# Reading the interface of a minibinder for ribosomal protein uS19c

The starting design is an 86-residue minibinder with three helices, modelled against small ribosomal subunit protein uS19c. All structures and outcomes here are computed predictions, untested by experiment.

Target sequence: MTRSIKKGPFVADHLLKKIEKFNAQGQKKVLTTWSRSSTILPVMIGHTISTYNGREFIPVFVTDQMVGHKLGEFAPTRTFKGHVKSDKKAKRR

Starting design: SEELSEEEEREVREEAERDMADIRREVRSLLREGESYRDVISTLRKLVRATPESEIPNDAAYNARMRRRIRELIREVEAALAAAEQ

Predicted starting complex, target first:
Amino acid sequence: MTRSIKKGPFVADHLLKKIEKFNAQGQKKVLTTWSRSSTILPVMIGHTISTYNGREFIPVFVTDQMVGHKLGEFAPTRTFKGHVKSDKKAKRR
Amino acid sequence: SEELSEEEEREVREEAERDMADIRREVRSLLREGESYRDVISTLRKLVRATPESEIPNDAAYNARMRRRIRELIREVEAALAAAEQ
């Protein structure tokens, strides 16, 4: 299926505007976001983006190698209480 | 003042709802995997408190909406906990 035609990869606008403003100010402040599905763009390099991982905001320092990946790839979701997954719930059908 | 245009408000809402859909999915997955309702509620409350204030108007509106929407989710999980304890 075709994704949004505007840009191809998804980036939350509130995150992008925050990055652009900090870049214009010359500041590398920590930015907080819930948007795990936003794609890392070159304009984000050098920022620390605290990204939601299901339990907390994890600081992710953005480097060149991360461009093109999703933020959530660097703030993995924790699965802590796994006995349900490996027992009968996983075997339901 | 720093009021957003109607189009900017729509964008903030759409982005927040997209992120809320992902969060609800993650909460369901955690509960399905055996995370207690109380632990999920505690975690969501901590995340609301950790959401910073912002001087950037669209980011402030996004964060305020996320706090509101997460608090609604907390109430939904609280209701599910109450039903499970009866």
């Amino acid at each position: 299926m075709t994704r949004s035609i505007k840009k191809g990869p998804f980036v939350a606008d509130h995150l992008l505007k925050k990055i652009e403003k900090f870049n214009a100010q010359g500041q590398k402040k920590v930015l907080t976001t819930w948007s795990r599905s936003s794609t890392i763009l070159p304009v984000m390099i050098g920022h620390t983006i605290s990204t939601y991982n299901g339990r907390e905001f994890i600081p992710v320092f953005v480097t060149d190698q991360m461009v093109g990946h999703k933020l959530g790839e660097f703030a993995p979701t924790r699965t802590f209480k796994g006995h349900v997954k490996s027992d009968k719930k996983a075997k339901r059908r | 003042s720093e009021e957003l245009s109607e189009e900017e408000e729509r964008e903030v809402r759409e982005e927040a709802e997209r992120d809320m859909a992902d969060i609800r999915r993650e909460v369901r997955s955690l509960l399905r995997e055996g995370e207690s309702y109380r632990d999920v509620i505690s975690t969501l409350r901590k995340l609301v408190r950790a959401t910073p204030e912002s001087e950037i108007p669209n980011d402030a509106a996004y964060n305020a909406r996320m706090r509101r929407r997460i608090r609604e989710l907390i109430r939904e999980v609280e209701a599910a906990l109450a039903a499970a304890e009866q």

All three binder helices meet the target's Trp34. Helix 1 also runs past target Phe10, Asp13 and His14, while helix 2 lies against target Tyr52, Arg55 and Phe57. Helix 3 and the loop before it face a target helix bearing Lys17, Lys18 and Lys21.

Each candidate is made by editing the parent, meaning the best binder design so far, and is compared with it.

## 1. Arg32 to Val and Met66 to Phe

Binder Arg32, in helix 1, has no steady target contact, while Met66, in helix 3, rests against target Trp34. If we change Arg32 to Val and Met66 to Phe, do we lose predicted affinity?

Result: Yes, predicted affinity falls sharply, and the parent stays. The candidate cannot be placed reliably on the target. A rigid ring may fit beside Trp34 less easily than flexible methionine, but either edit could be responsible.

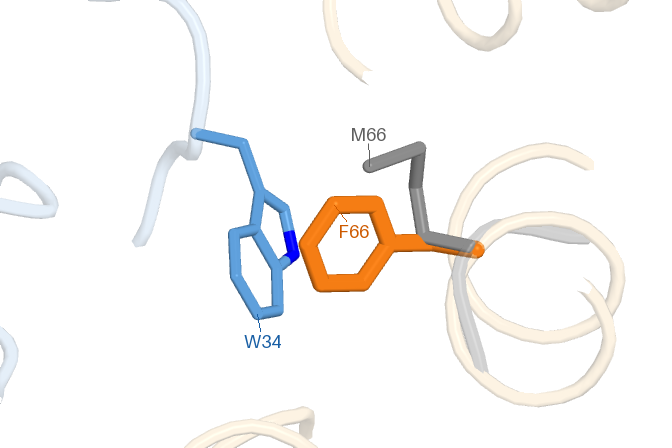
Met66 to Phe beside target Trp34, overlaid on the parent's pose, with the old side chain gray, the new one orange and the target blue. Throughout, dashed lines are the polar contacts of just the one model drawn; the text goes by what most predictions agree on, which may be fewer bonds.

## 2. Asp19 to Ser and Glu35 to Trp

Binder Asp19, in helix 1, touches target Trp34 and Ser35. The binder's loop residue Glu35 forms a salt bridge with target Arg55. With Asp19 to Ser and Glu35 to Trp, would you expect a stronger or weaker binder?

Result: Much weaker, by prediction, so neither edit is kept. No dependable binding arrangement emerges. Serine has less reach than aspartate and tryptophan cannot form a salt bridge, so both edits may contribute.

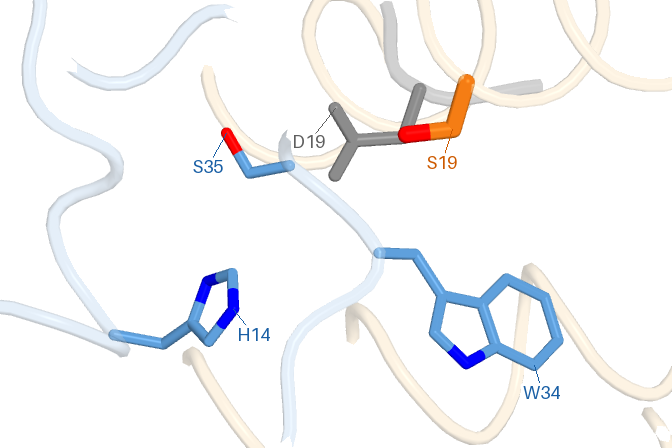
Asp19 to Ser, with target His14, Trp34 and Ser35.

## 3. Ile23 to Val and Glu26 to Asp

In binder helix 1, Ile23 sits against target Trp34 and Tyr52, while Glu26 only grazes target Arg36, Tyr52, Gly54 and Thr77. Claim: the candidate with Ile23 to Val and Glu26 to Asp is a better predicted binder than the parent. Agree or disagree?

Result: Agree, it is predicted to bind better and becomes the parent. Val23 keeps the aromatic contacts, while Asp26 hydrogen bonds to target Tyr52 and lies against it and Gly54. Binder Glu33 loses contact with target Thr79. The shorter acid probably positions its carboxylate better, though the two edits are not tested apart.

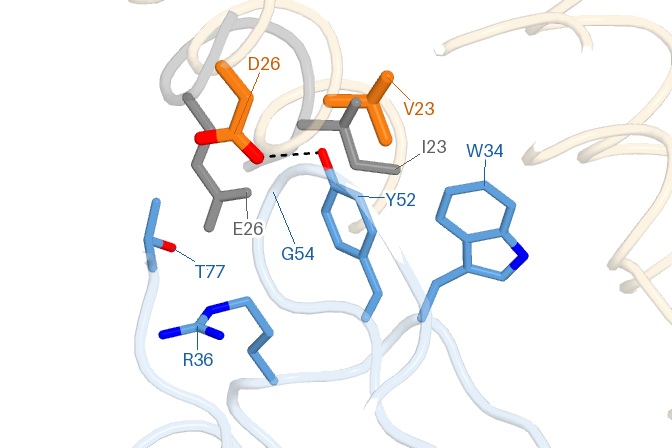
Glu26 to Asp and Ile23 to Val, with target Trp34, Arg36, Tyr52, Gly54 and Thr77.

## 4. Glu2 to Lys and Asp19 to Leu

Glu2, in the binder's opening loop, makes no lasting target contact, while Asp19 lies against target Trp34 and Ser35. Would Glu2 to Lys with Asp19 to Leu help or hurt the modelled interaction?

Result: Hurt. Predicted binding is weaker, and the parent stays. Leu19 touches target Trp34 and Tyr52 but leaves Ser35. Binder Glu15 loses its packing against target Ala12 and Asp13 and its hydrogen bond to the Asp13 backbone. New contacts, including a salt bridge from binder Glu55 to target Lys21, apparently do not compensate. Leucine, being at the interface, is the likelier cause.

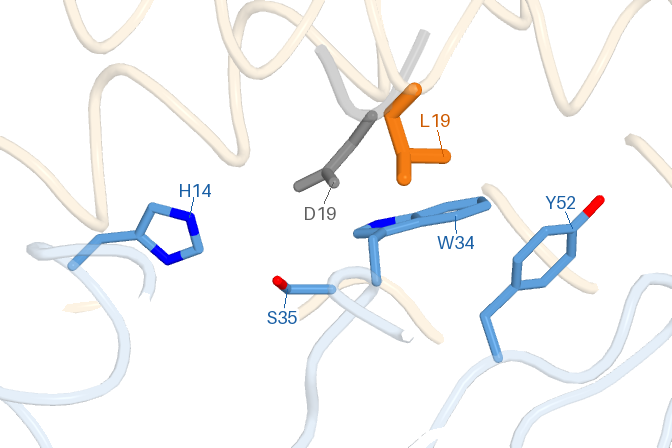
Asp19 to Leu, with target His14, Trp34, Ser35 and Tyr52.

## 5. Glu11 to Arg and Leu30 to Tyr

In binder helix 1, Glu11 puts a negative charge near the target's negative Asp13, and Leu30 just brushes target Gly54 and Arg55. Is predicted binding lost with Glu11 to Arg and Leu30 to Tyr?

Result: No, predicted binding improves, and both edits carry forward. Tyr30 lies against target Gly54 and Arg55 and hydrogen bonds to the Gly54 backbone, which a leucine side chain cannot do. Arg11 only skims Asp13, but the like-charge pairing is gone. The gain could come from either change or both.

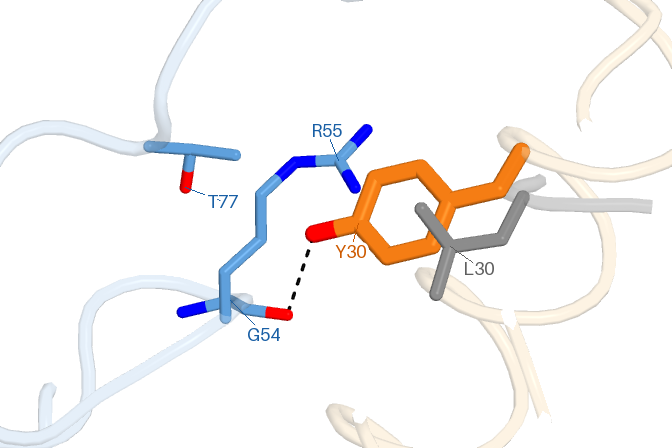
Leu30 to Tyr, with target Gly54, Arg55 and Thr77.

## 6. Val23 to Glu and Thr51 to Tyr

Binder Val23 nestles against target Trp34 and Tyr52, while binder Thr51, in a loop, lightly touches target Trp34 and Phe57. If we change Val23 to Glu and Thr51 to Tyr, do we lose predicted affinity?

Result: Yes, computed affinity drops steeply, and both edits are discarded. The binder's placement becomes uncertain. Burying a carboxylate against aromatic rings is probably costly, and tyrosine may also crowd the loop.

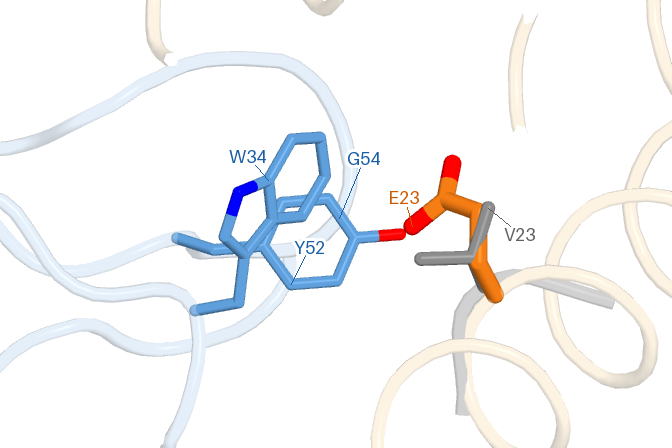
Val23 to Glu, overlaid on the parent's pose, with target Trp34, Tyr52 and Gly54.

## 7. Asn58 to His and Ile70 to Glu

In binder helix 3, Asn58 hydrogen bonds to target Asp13 and touches target Lys17, while Ile70 meets target Trp34. With Asn58 to His and Ile70 to Glu, would you expect a stronger or weaker binder?

Result: Far weaker in the prediction, so the parent stays. There is no trustworthy complex to inspect. A charge beside Trp34 is a plausible cause, as is disturbing the asparagine's hydrogen bond.

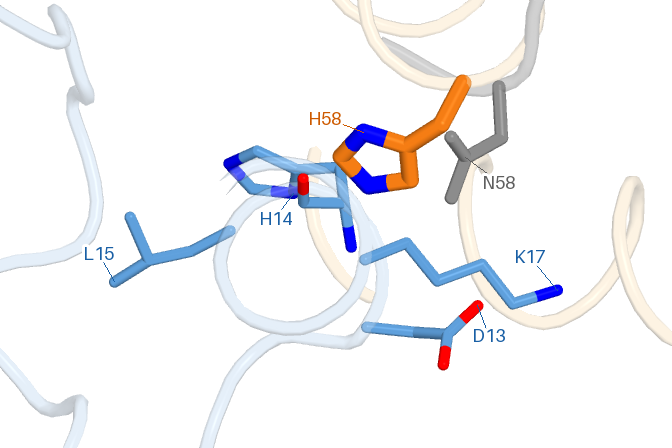
Asn58 to His, overlaid on the parent's pose, with target Asp13, His14, Leu15 and Lys17.

## 8. Asp19 to Met

Binder Asp19 still contacts target Trp34 and Ser35. Claim: Asp19 to Met alone gives a better predicted binder than the parent. Agree or disagree?

Result: Disagree; it is predicted to bind worse, and Asp19 stays. Like leucine, methionine trades target Ser35 for Tyr52. Binder Glu15 again suffers, losing its packing against target Asp13 and its hydrogen bond to the target's His14 backbone, although binder Arg11 gains a salt bridge with Asp13. The repeated pattern suggests that a larger, nonpolar residue here shifts how helix 1 sits.

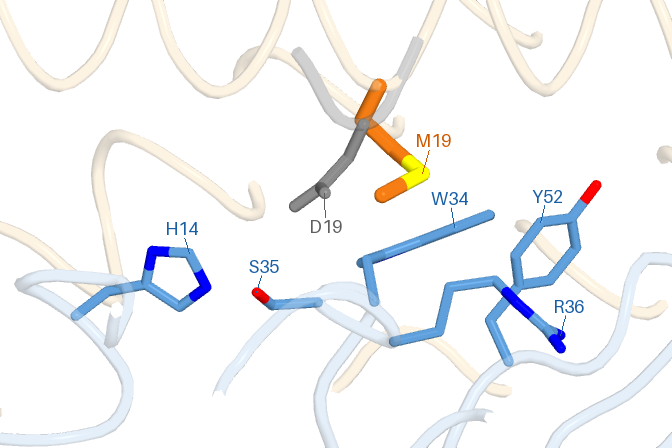
Asp19 to Met, with target His14, Trp34, Ser35, Arg36 and Tyr52.

## 9. Ile70 to Thr

Binder Ile70 presents a branched, nonpolar side chain to target Trp34. Would Ile70 to Thr help or hurt the modelled interaction?

Result: Help. Predicted binding is stronger, and this candidate becomes the parent. Thr70 still touches Trp34, so the contacts do not explain the gain. A smaller, uncharged side chain with similar branching may simply fit more comfortably.

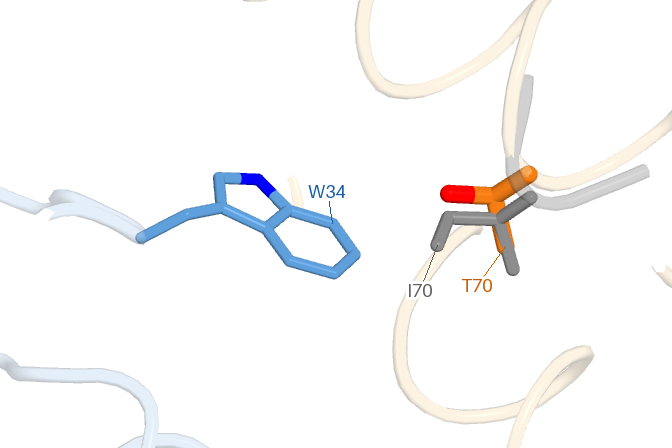
Ile70 to Thr, with target Trp34.

## 10. Leu47 to Lys and Asn58 to Arg

Binder Leu47, in helix 2, sits among target Trp34, Tyr52, Arg55, Glu56 and Phe57. Binder Asn58 touches target Lys17. Is predicted binding lost with Leu47 to Lys and Asn58 to Arg?

Result: Yes, predicted binding declines greatly, and the parent stays. The candidate finds no convincing position on the target. Lysine would bring a charge into a largely aromatic patch, and arginine would sit near positive Lys17, so either could do the damage.

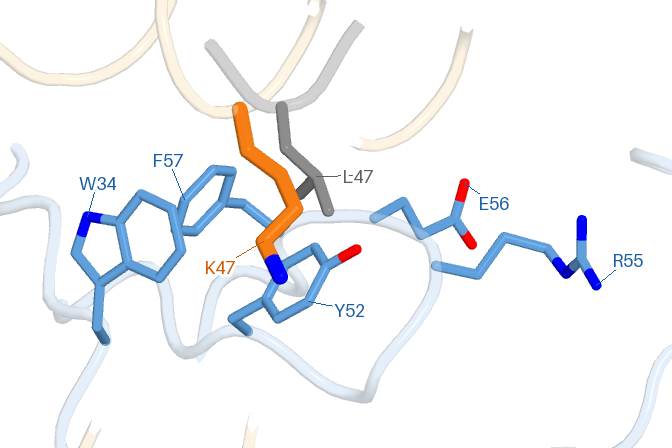
Leu47 to Lys, with target Trp34, Tyr52, Arg55, Glu56 and Phe57.

## 11. Leu47 to Pro

Binder Leu47 spans the target's aromatic patch and the adjoining Arg55 and Glu56. If we change only Leu47 to Pro, do we lose predicted affinity?

Result: Yes, the predicted loss is large, and leucine stays. Pro47 touches target Trp34, Tyr52 and Phe57 but no longer Arg55 or Glu56, and binder Asp26 loses its hydrogen bond to Tyr52. Proline probably underfills the site and, lacking a backbone NH, may also distort helix 2.

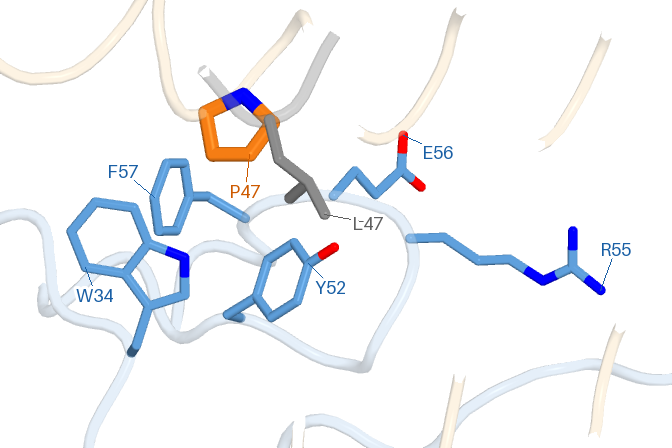
Leu47 to Pro, with target Trp34, Tyr52, Arg55, Glu56 and Phe57.

## 12. Pro52 to Leu

Binder Pro52, in the loop after helix 2, rests on target Thr32. With Pro52 to Leu, would you expect a stronger or weaker binder?

Result: Much weaker, as modelled, so proline stays. The complex is too uncertain to reveal new contacts. Proline restricts the backbone, so it may hold this loop in a shape that suits the target.

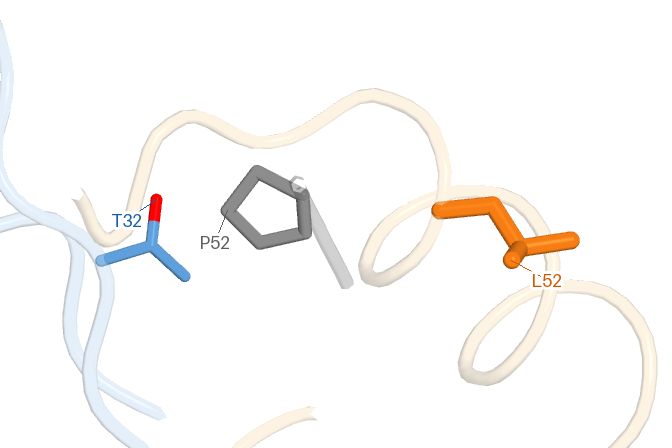
Pro52 to Leu, overlaid on the parent's pose, with target Thr32.

## 13. Tyr30 to Leu and Leu47 to Val

Binder Tyr30 lies along target Gly54 and Arg55, hydrogen bonding to the Gly54 backbone, while binder Leu47 fills the nearby aromatic patch. Claim: Tyr30 to Leu with Leu47 to Val improves predicted binding. Agree or disagree?

Result: Disagree; it is predicted to bind far worse, and the parent stays. Leu30 loses the hydrogen bond and scarcely reaches the target. Val47, like proline, misses target Arg55 and Glu56, and the bond from binder Asp26 to target Tyr52 disappears again. Reach at position 47 seems to matter, although both edits may share the blame.

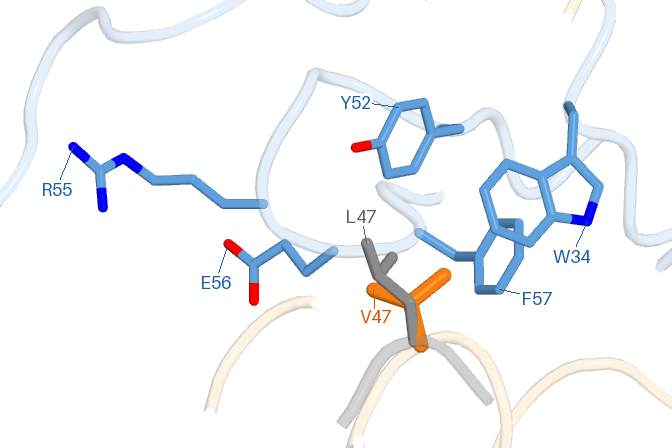
Leu47 to Val, with target Trp34, Tyr52, Arg55, Glu56 and Phe57.

## 14. Glu15 to Lys and Asp19 to Phe

Binder Glu15, in helix 1, touches target Ala12 and Asp13 and hydrogen bonds to target His14 and the backbone of Asp13 and His14. Binder Asp19 meets target Trp34 and Ser35. Would Glu15 to Lys with Asp19 to Phe help or hurt the modelled interaction?

Result: Hurt, severely, in the prediction, and neither edit is kept. No clear binding mode remains. Lysine's charged amine cannot accept hydrogen bonds as glutamate does, and phenylalanine may repeat the trouble seen with leucine and methionine.

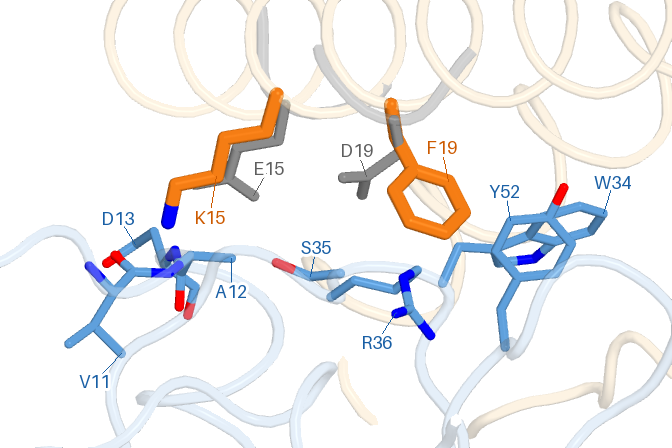
Glu15 to Lys and Asp19 to Phe, overlaid on the parent's pose, with target Ala12, Asp13, Trp34, Ser35 and Tyr52.

## 15. Val23 to Tyr

Binder Val23 faces the rings of target Trp34 and Tyr52. Is predicted binding lost with Val23 to Tyr?

Result: Yes, predicted binding declines sharply, and valine stays. Tyr23 touches the same residues, so the contacts alone do not account for the loss. The space may suit only a compact side chain.

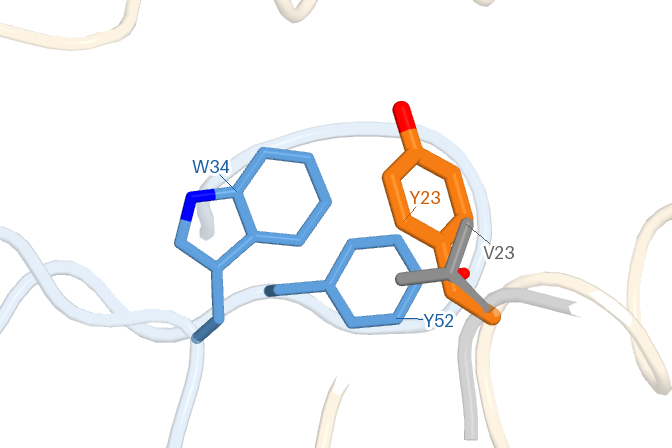
Val23 to Tyr, with target Trp34 and Tyr52.

## 16. Glu3 to Pro and Ile56 to Val

Glu3, in the binder's opening loop, has no stable target contact. Binder Ile56, in the loop before helix 3, leans on target Lys18 and Lys21. If we change Glu3 to Pro and Ile56 to Val, do we lose predicted affinity?

Result: No, predicted affinity is about the same, and the parent is retained. Val56 keeps the lysine contacts, and binder Asn58 picks up contact with target His14. Valine apparently offers enough nonpolar surface here.

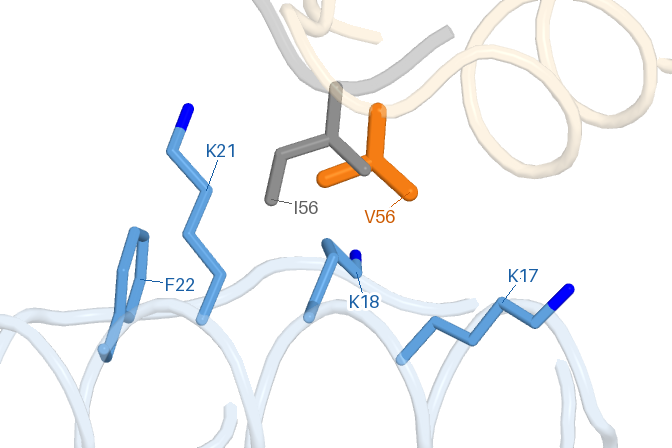
Ile56 to Val, with target Lys17, Lys18, Lys21 and Phe22.

## The best design and what the target favors

Candidate 9 is the best overall, with a confidently modelled interface and far better predicted binding than the start. It carries Glu11 to Arg, Ile23 to Val, Glu26 to Asp, Leu30 to Tyr and Ile70 to Thr.

Final design: SEELSEEEERRVREEAERDMADVRRDVRSYLREGESYRDVISTLRKLVRATPESEIPNDAAYNARMRRRTRELIREVEAALAAAEQ

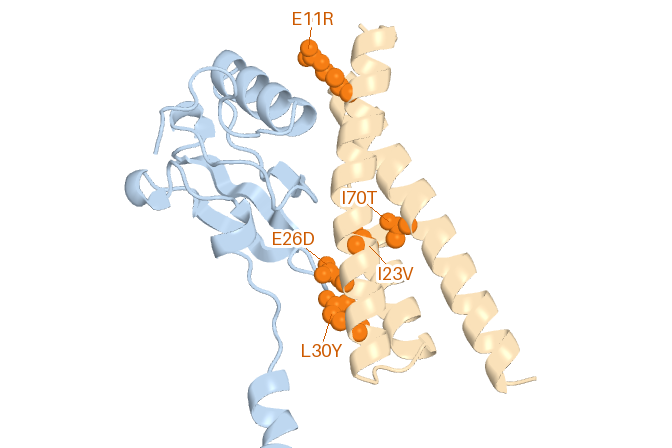
The final complex, with the target pale blue, the binder pale orange and side chains that differ from the start as orange spheres.

The predictions favor a closely fitted surface around the target's Trp34, Tyr52 and Phe57. On the binder, that means leucine's nonpolar reach at 47, compact valine at 23 and small, uncharged threonine at 70, with Tyr62 and Met66 completing the cover of Trp34. Proline is favored at binder position 52, while position 56 appears to accept isoleucine or valine.

Around this core, the predictions favor well-placed polar groups: binder Glu15 for target Asp13 and His14, binder Asp19 beside target Ser35, binder Asp26 for target Tyr52, and binder Tyr30 for the target's Gly54 backbone. The best design also pairs its Glu8, Glu35 and Asp59 with target Lys17, Arg55 and Lys18 respectively, and sets its Arg11 against target Asp13.

The clearest things to avoid in the binder are larger nonpolar residues at 19, a bulky ring at 23, proline at 47 and leucine at 52. Charges at 23, 47 or 70, valine at 47, lysine at 15 and phenylalanine at 66 also look unfavorable, though those predictions come only from paired edits.